# Redesigning a minibinder against holo-[acyl-carrier-protein] synthase

Target, holo-[acyl-carrier-protein] synthase from Eubacteriales: MLYTGIDLTEIDRIRRAARNPRFVTRVFSAEEQAYFAGQKDPFPSMAACFAAKEAFSKALGTGVRGFKLAEVSVVHDAFGAPRLRLSGAAAQRAEERGILELSLSLTHTDALAAAVVVAIGRPGLQEGV

Starting minibinder, 63 residues: GKESEISIINFSDEFFKKLFEGSEDKEQIKKFIKQLKELVKIIPSEELEELLNRLEKKLKEFQ

In silico complex, binder last:
Amino acid sequence: MLYTGIDLTEIDRIRRAARNPRFVTRVFSAEEQAYFAGQKDPFPSMAACFAAKEAFSKALGTGVRGFKLAEVSVVHDAFGAPRLRLSGAAAQRAEERGILELSLSLTHTDALAAAVVVAIGRPGLQEGV
Amino acid sequence: GKESEISIINFSDEFFKKLFEGSEDKEQIKKFIKQLKELVKIIPSEELEELLNRLEKKLKEFQ
């Protein structure tokens, strides 16, 4: 079974929201926050990570209900390629959906960040919501 | 549970193979291609364009 989600996020929206530090600590994992701290201008990366969480939520058909956005974490491998790492309730929702494989692609312009999530799951899946 | 290990594959050749092994996914793949075409119009990206081209090529091979 195939699941797909796409999200577009305005970088300026994230820049404004991040003026409140509680937004950053609530939305992003510690690993993501450490990644942003190493960047001169973190807002394109923040917007891309936010878009990835929304795209994941859309792919599973749950919206953002039932898990925290920080539980869907964007991580990077040794070559800089982005990946999703799931924890807590987000991992549980994916397991209930029978998700076997996830793929993530990220890109941005000066104004917009985009994320594409594709998931492959087992046949005969029951909906959780 | 502790089963939080979902592998993330950045559109590898193995991922494409698994994606097309299920014949029931052809209509979902077509829907995804349509969504990607709209996205690429808004944000041109070499990665997304390559993905789109690979999906279209592979879909034709199943006809």
């Amino acid at each position: 079974m195939l699941y797909t989600g796409i999200d577009l996020t305005e970088i300026d929206r994230i820049r404004r929201a991040a003026r409140n530090p509680r937004f950053v600590t609530r939305v992003f994992s510690a690993e993501e926050q450490a990644y942003f701290a190493g960047q001169k201008d973190p807002f394109p990366s923040m917007a891309a990570c936010f878009a990835a969480k929304e795209a994941f939520s859309k792919a599973l058909g749950t919206g953002v209900r039932g898990f925290k956005l920080a539980e869907v974490s964007v991580v990077h491998d040794a070559f800089g390629a982005p990946r999703l790492r799931l924890s807590g309730a987000a991992a549980q929702r994916a397991e209930e959906r029978g998700i076997l494989e996830l793929s993530l692609s990220l890109t941005h312009t000066d104004a917009l960040a985009a994320a594409v999530v594709v998931a492959i799951g087992r046949p005969g899946l029951q909906e959780g919501v | 549970g502790k089963e939080s290990e979902i592998s993330i594959i950045n559109f590898s050749d193995e991922f494409f193979k698994k994606l097309f092994e299920g014949s029931e996914d052809k209509e979902q793949i077509k829907k995804f291609i349509k969504q990607l075409k709209e996205l690429v119009k808004i944000i041109p990206s070499e990665e997304l364009e390559e993905l789109l081209n690979r999906l279209e090529k592979k879909l034709k091979e199943f006809q």

The site lay mainly on the target's β-strands, spanning residues 1–8, 80–83 and 101–120, with a short loop at T109 and D110. It offered a mixture of hydrophobic side chains, polar side chains and backbone groups.

Every structure and outcome here was computed, and none was measured. The starting binder, which could not be placed on the target with confidence, served as the first working design.

## 1. E5K and D25N

With E5K in the binder's strand and D25N in its second helix, predicted binding was far stronger, and a defined complex emerged. K5 only grazed target H108, while N25 lay against target L2 and hydrogen-bonded to its backbone. Both substitutions removed a negative charge, and asparagine can donate a hydrogen bond where aspartate normally cannot, though either change may have driven the gain. This variant became the working design.

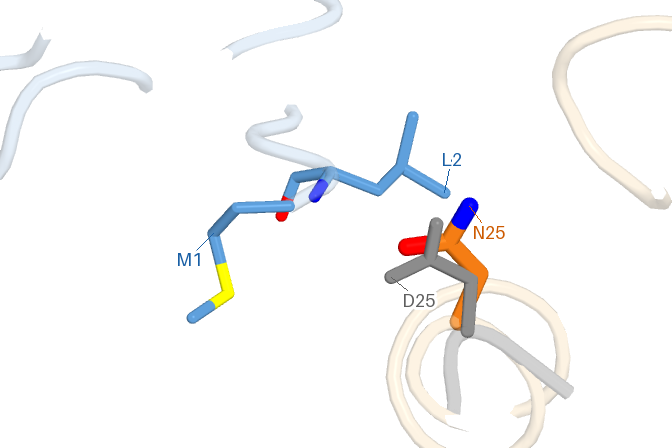
D25N beside target M1 and L2, with the old side chain gray, the new one orange and target residues blue. Throughout, dashed lines are the polar contacts of just the one model drawn; the description keeps to bonds found in a majority of the models.

## 2. N10S and F15H

N10S, just after the strand, and F15H, in the first helix, were together predicted to be severely damaging. N10 had hydrogen-bonded to the backbone of target P82, and through its own backbone to target S103 and S105. F15 had covered target E101, L102, S103, V118 and I120. The variant had no reliable placement. A smaller, polar histidine probably suited that largely hydrophobic patch poorly, but the substitutions were not tested separately.

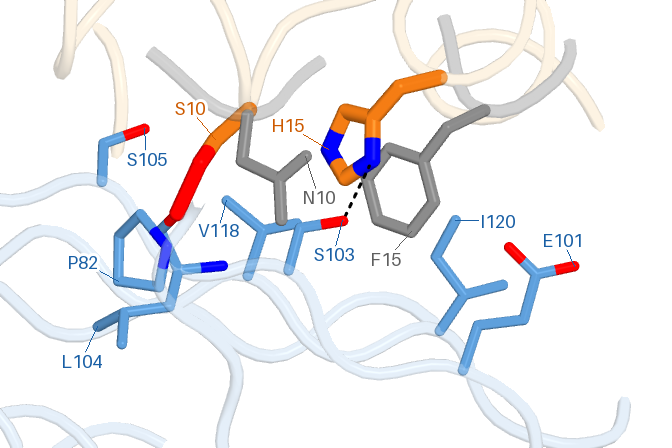
F15H and N10S near target P82, E101, S103, S105, V118 and I120.

## 3. N25Y and V40I

Combining N25Y and V40I in the second helix was predicted to be very harmful, leaving the binder's position uncertain. Tyrosine replaced the compact amide that had bonded to the backbone of target L2, and its ring may not have fitted there. V40 had made no persistent target contact, so any effect of the larger isoleucine was probably indirect.

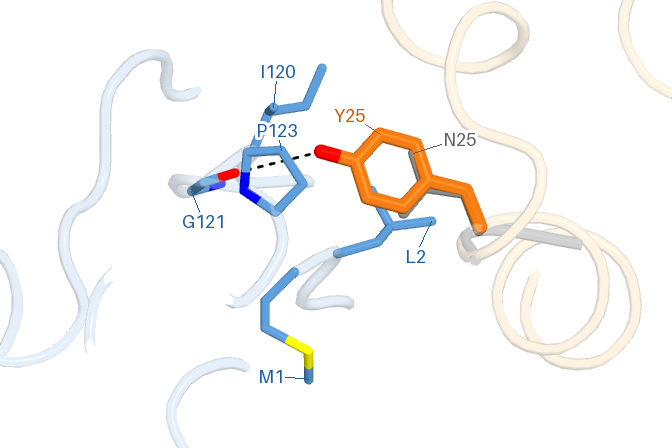
N25Y near target M1, L2, I120 and P123.

## 4. I9S and F32V

The variant with I9S in the strand and F32V in the second helix underperformed in silico. S9 sat against target S105 more closely than isoleucine had, and binder F11 gained contacts with target S103 and S105. However, F32 had spanned target T4, V116 and V118, whereas valine reached only T4. Hydrogen bonds from binder N10 to target S105 and from binder Q35 to target T4 also disappeared. Valine may have been too short to fill the space beneath this helix.

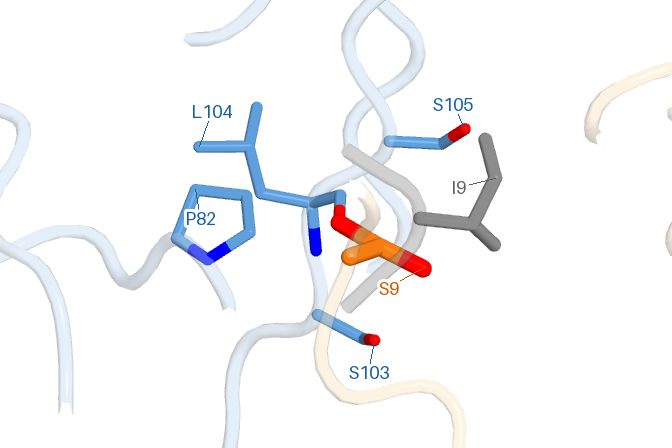
I9S near target P82 and S103–S105, with the old binder laid onto the new pose.

## 5. S7N and L36Q

Predicted binding was much weaker with S7N in the strand and L36Q in the second helix, and no dependable complex formed. S7 had hydrogen-bonded to target T107, and L36 had rested on target V116. Asparagine may have crowded the strand, while glutamine brought a polar amide to a hydrophobic contact. Either could account for the loss.

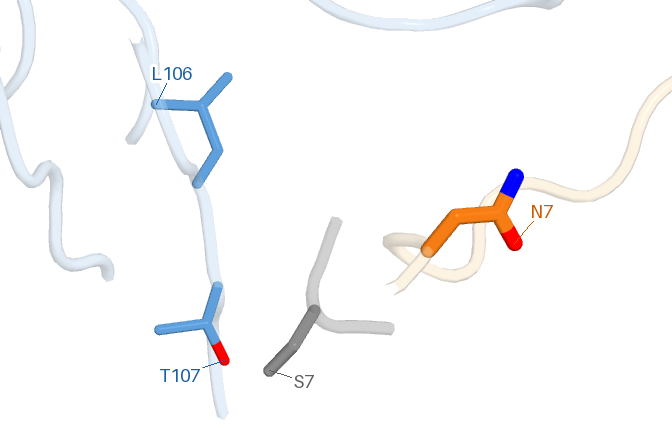
S7N near target L106 and T107, with the variant laid onto the earlier design's pose.

## 6. I8F, F15L, K18M and E24R

Together, I8F, F15L, K18M and E24R were predicted to be highly damaging, and the model no longer settled on a placement. In the strand, I8 had touched target P82 and paired its backbone with target L106. In the first helix, leucine offered less surface than F15 to the patch around target V118 and I120, and methionine could not keep K18's salt bridge to target E101. E24, in the second helix, had only brushed target M1 and P123. The first-helix changes were plausible causes, but none could be singled out.

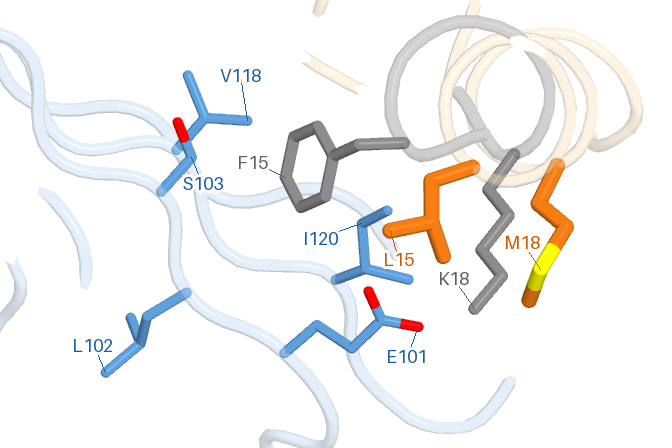
F15L and K18M near target E101–S103, V118 and I120, with the variant laid onto the earlier design's pose.

## 7. K18N and I29Y

The pairing of K18N with I29Y underperformed badly in silico, giving no trustworthy complex. Asparagine lacked both the reach and the charge with which K18 had engaged target E101. I29, in the second helix, had made only glancing contact with target L2, but a tyrosine there could have disturbed how the binder's helices sat together.

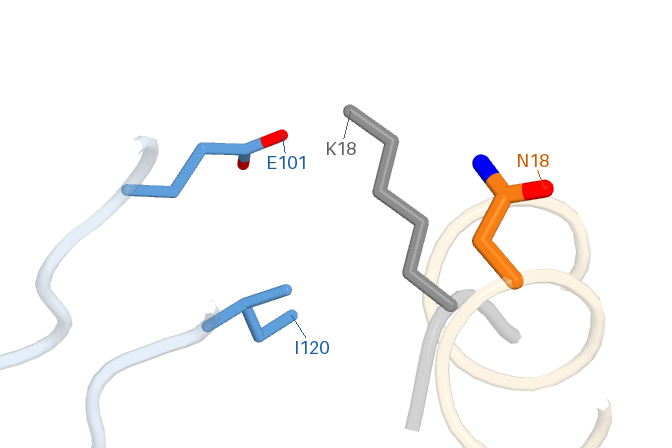
K18N near target E101 and I120, with the variant laid onto the earlier design's pose.

## 8. S4D and F11Y

S4D and F11Y, in the loops flanking the strand, were predicted to be harmful. D4 skimmed target T107 as well as H108, which serine had also grazed. Y11 kept phenylalanine's contact with target V118 and added target S103. Binder F32, I43 and S45 gained contacts too, but I8 lost its backbone pairing with target L106 and its contact with target P82, and N10 lost its bond to target S105. The loosened strand probably outweighed those gains.

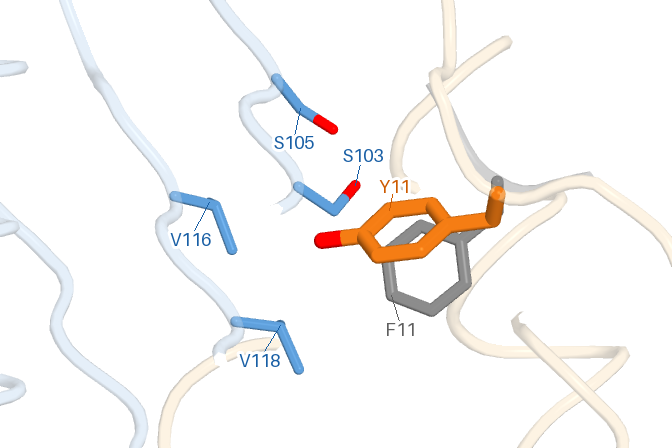
F11Y among target S103, S105, V116 and V118.

## 9. I8S, I9S, N10S and F32L

A variant carrying I8S, I9S, N10S and F32L outperformed the working design in silico and replaced it. S8 gave up contact with target P82 but kept the backbone pairing with target L106, and S9 settled against target S105. S10 retained the bonds to target P82 and S103, lost that to S105, met target R83 and formed new hydrogen bonds with the backbone of target L104. Binder F11 now also lay across target S103–S105, while L32 held target T4 and V118 but not V116.

Small side chains seem to have let the binder's strand pair further along the target's. N10S and I9S had both appeared in poorer variants, which pointed toward their partners there, F15H and F32V, although the background differed here.

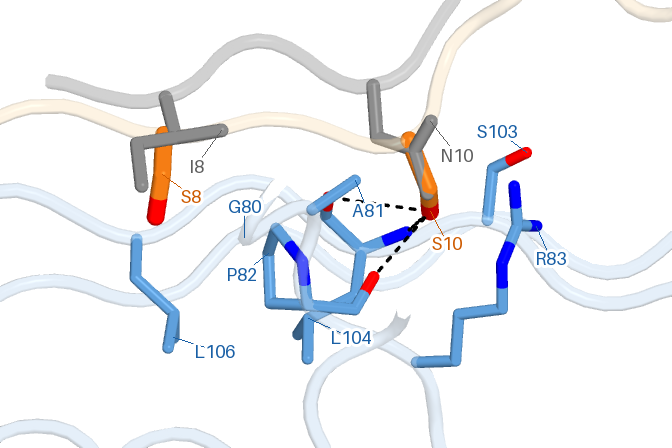
N10S and I8S near target P82, R83, S103, L104 and L106.

## 10. S8Y and K18Y

Introducing S8Y and K18Y weakened predicted binding. Y8 reached target P82 and stayed paired with target L106. Y18 lay on target E101 and I120 but could not form the salt bridge. Although binder E24 gained a bond to the backbone of target M1, S10 lost its links to target R83 and S103, and F15 left target L102. The added aromatic surface apparently did not repay these losses.

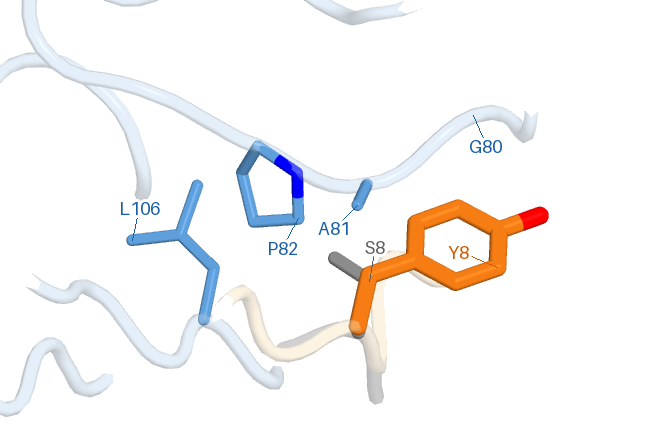
S8Y beside target G80–P82 and L106.

## 11. S7F and L48K

S7F, with L48K in the third helix, was predicted to be strongly damaging, and the binder lost its defined position. S7 had been in marginal contact with target L106, and L48 had leaned on target T107. A phenyl ring may have been too large for this part of the strand, and lysine put a charge where a hydrophobic side chain had met the target.

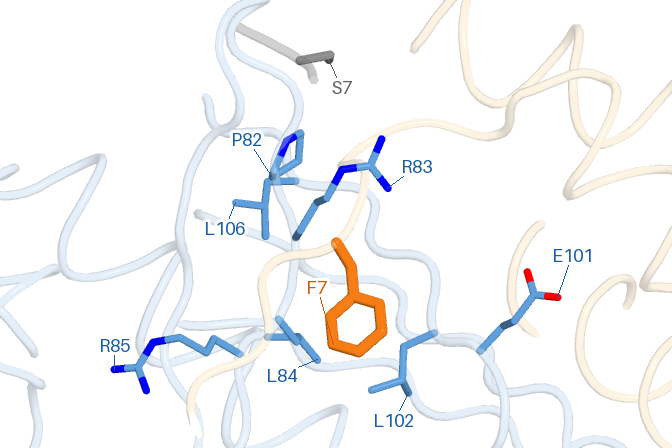
S7F with target P82–R85, E101, L102 and L106, the variant laid onto the earlier design's pose.

## 12. I6G and Q28T

I6G in the strand and Q28T in the second helix were predicted to be advantageous, and both were carried forward. I6 had pressed its side chain against target H108, whereas G6 used its backbone to bond with target T107 and pair with the H108 backbone. Binder K5 joined that pairing and reached target D110, and S4 bonded to target T107. T28 touched target L2 as glutamine had.

Binder K18, L32 and I43 each shed a packing contact, but the strand pairing grew longer. Glycine is usually a poor strand former, yet here removing the side chain may have let the backbones meet.

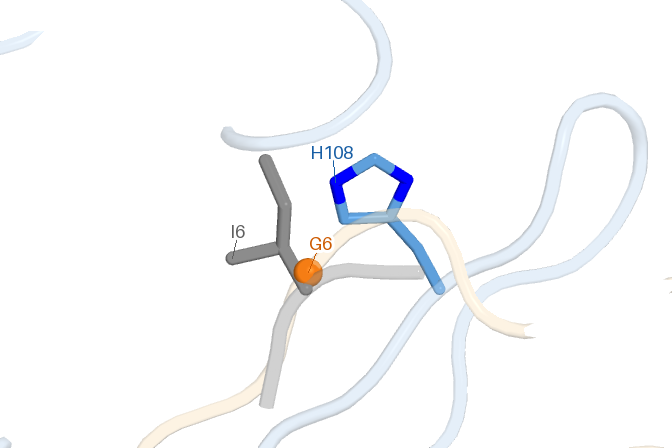
I6G beside target H108.

## 13. S4E and E49K

Predicted binding was stronger with S4E and E49K, giving a new working design. E4 hydrogen-bonded to target T107 as serine had, and position 49, in the third helix, made no lasting target contact before or after. Elsewhere, binder S45 gained a hydrogen bond to target T107 and S10 closed on target P82, while L39 left target L8. Contacts at the substituted positions did not explain the improvement.

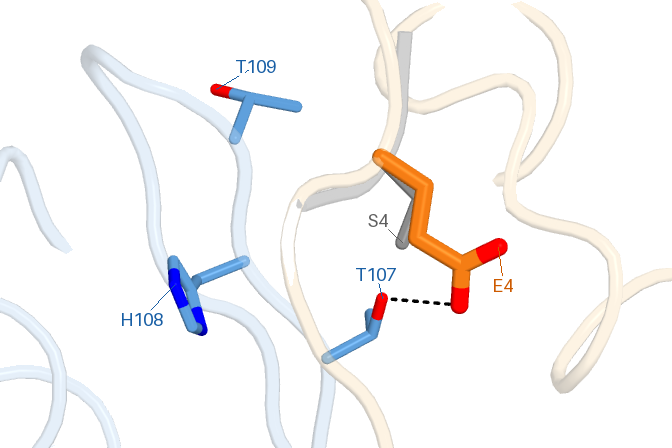
S4E near target T107, H108 and T109.

## 14. S7A and I42L

The substitutions S7A in the strand and I42L in the second helix were predicted to be helpful and were kept. A7 still sat on target T107, and L42 on target L8. Meanwhile binder S9 gained a hydrogen bond to target S105, L32 reached target I6, and L39 returned to target L8, suggesting a subtly better fit. Position 7 evidently needed no hydroxyl, and the poorer asparagine and phenylalanine variants hinted that size mattered more.

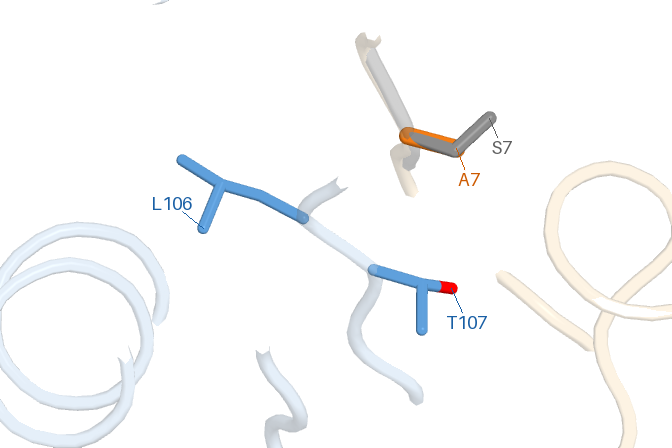
S7A beside target L106 and T107.

## 15. G1N and G22Y

G1N and G22Y, both in loops, were predicted to be tolerated, with essentially no change. N1 picked up a contact with target D110 that glycine had lacked, while Y22, like G22, had no consistent target partner. An extra contact at the presumably mobile terminus seemed to count for little, and the working design stayed as it was.

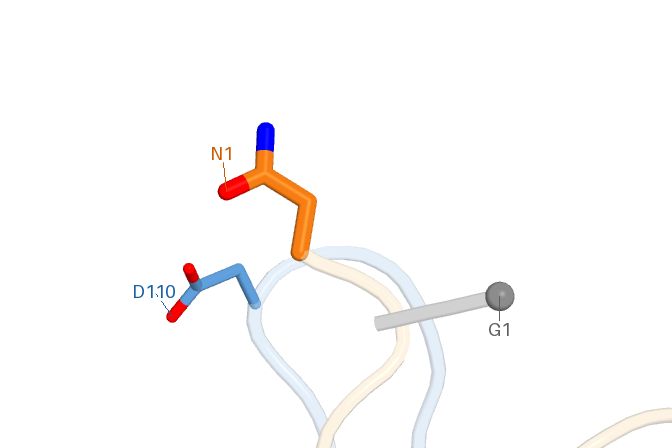
G1N near target D110, with the old binder laid onto the new pose.

## 16. S9N and F11T

With S9N and F11T, predicted binding became far weaker and the placement unreliable. S9 had fitted against target S105 and hydrogen-bonded to it, and F11 had covered target S103–S105 and V118. Threonine could hardly replace that ring, and asparagine may have upset the close fit beside it, although their shares were unresolved.

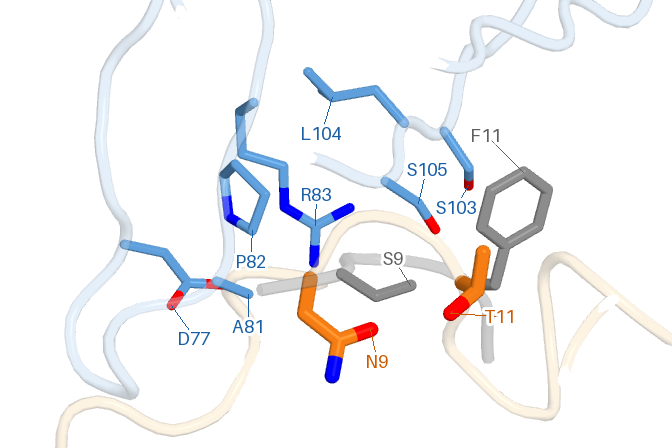
S9N and F11T near target P82, R83 and S103–S105, with the variant laid onto the earlier design's pose.

## 17. K26I and N53R

K26I in the second helix and N53R in the third were predicted to be harmless but brought no gain. Neither position engaged the target steadily with either side chain. Binder K18, L39 and I43 lost packing against target E101, L8 and A113, respectively, without evident cost. The substitutions were not kept.

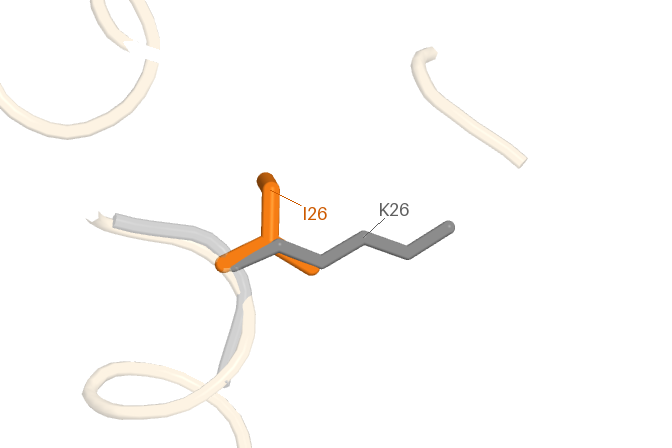
K26I, with no target residue close enough to be drawn.

## The final design and what the target favors

The best design was variant 14, which far outperformed the start in silico and had a confidently modelled interface.

Final sequence: GKEEKGASSSFSDEFFKKLFEGSENKETIKKLIKQLKELVKLIPSEELKELLNRLEKKLKEFQ

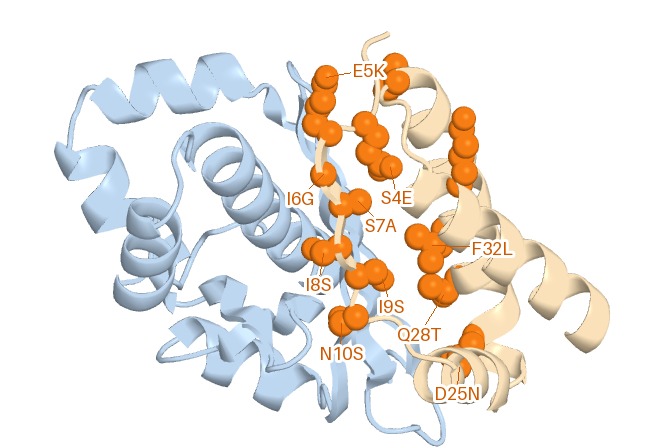
The final complex, with the target pale blue, the binder pale orange and side chains that differ from the start as orange spheres.

Since substitutions always came in groups, the preferences at individual positions are inferences. Above all, the predictions favor a binder strand running along target S103–H108, with binder K5 and G6 pairing with H108, S8 with L106 and S10 with L104. Small residues suited positions 6–10, namely glycine, alanine and then serines. Binder E4 and S45 added hydrogen bonds to target T107.

Beside the strand, the predictions favor hydrophobic cover of the target's sheet. Binder F11 and F15 supplied phenyl rings around target V118, with K18 offering a positive charge to target E101. Binder L19, N25, T28 and I29 gathered around target L2. Binder L32, L36, L39, L42, I43 and L51 provided aliphatic side chains for target T4, I6, L8, A114 and V116, and L48 rested on target T107.

The changes to avoid, on these predictions, are bulkier residues at binder positions 7–9, tyrosine at 25 or 29, replacing F11, F15 or K18, shrinking position 32 to valine, and polar or charged residues at 36 and 48. Substitutions at 1, 22, 26 and 53 made little predicted difference.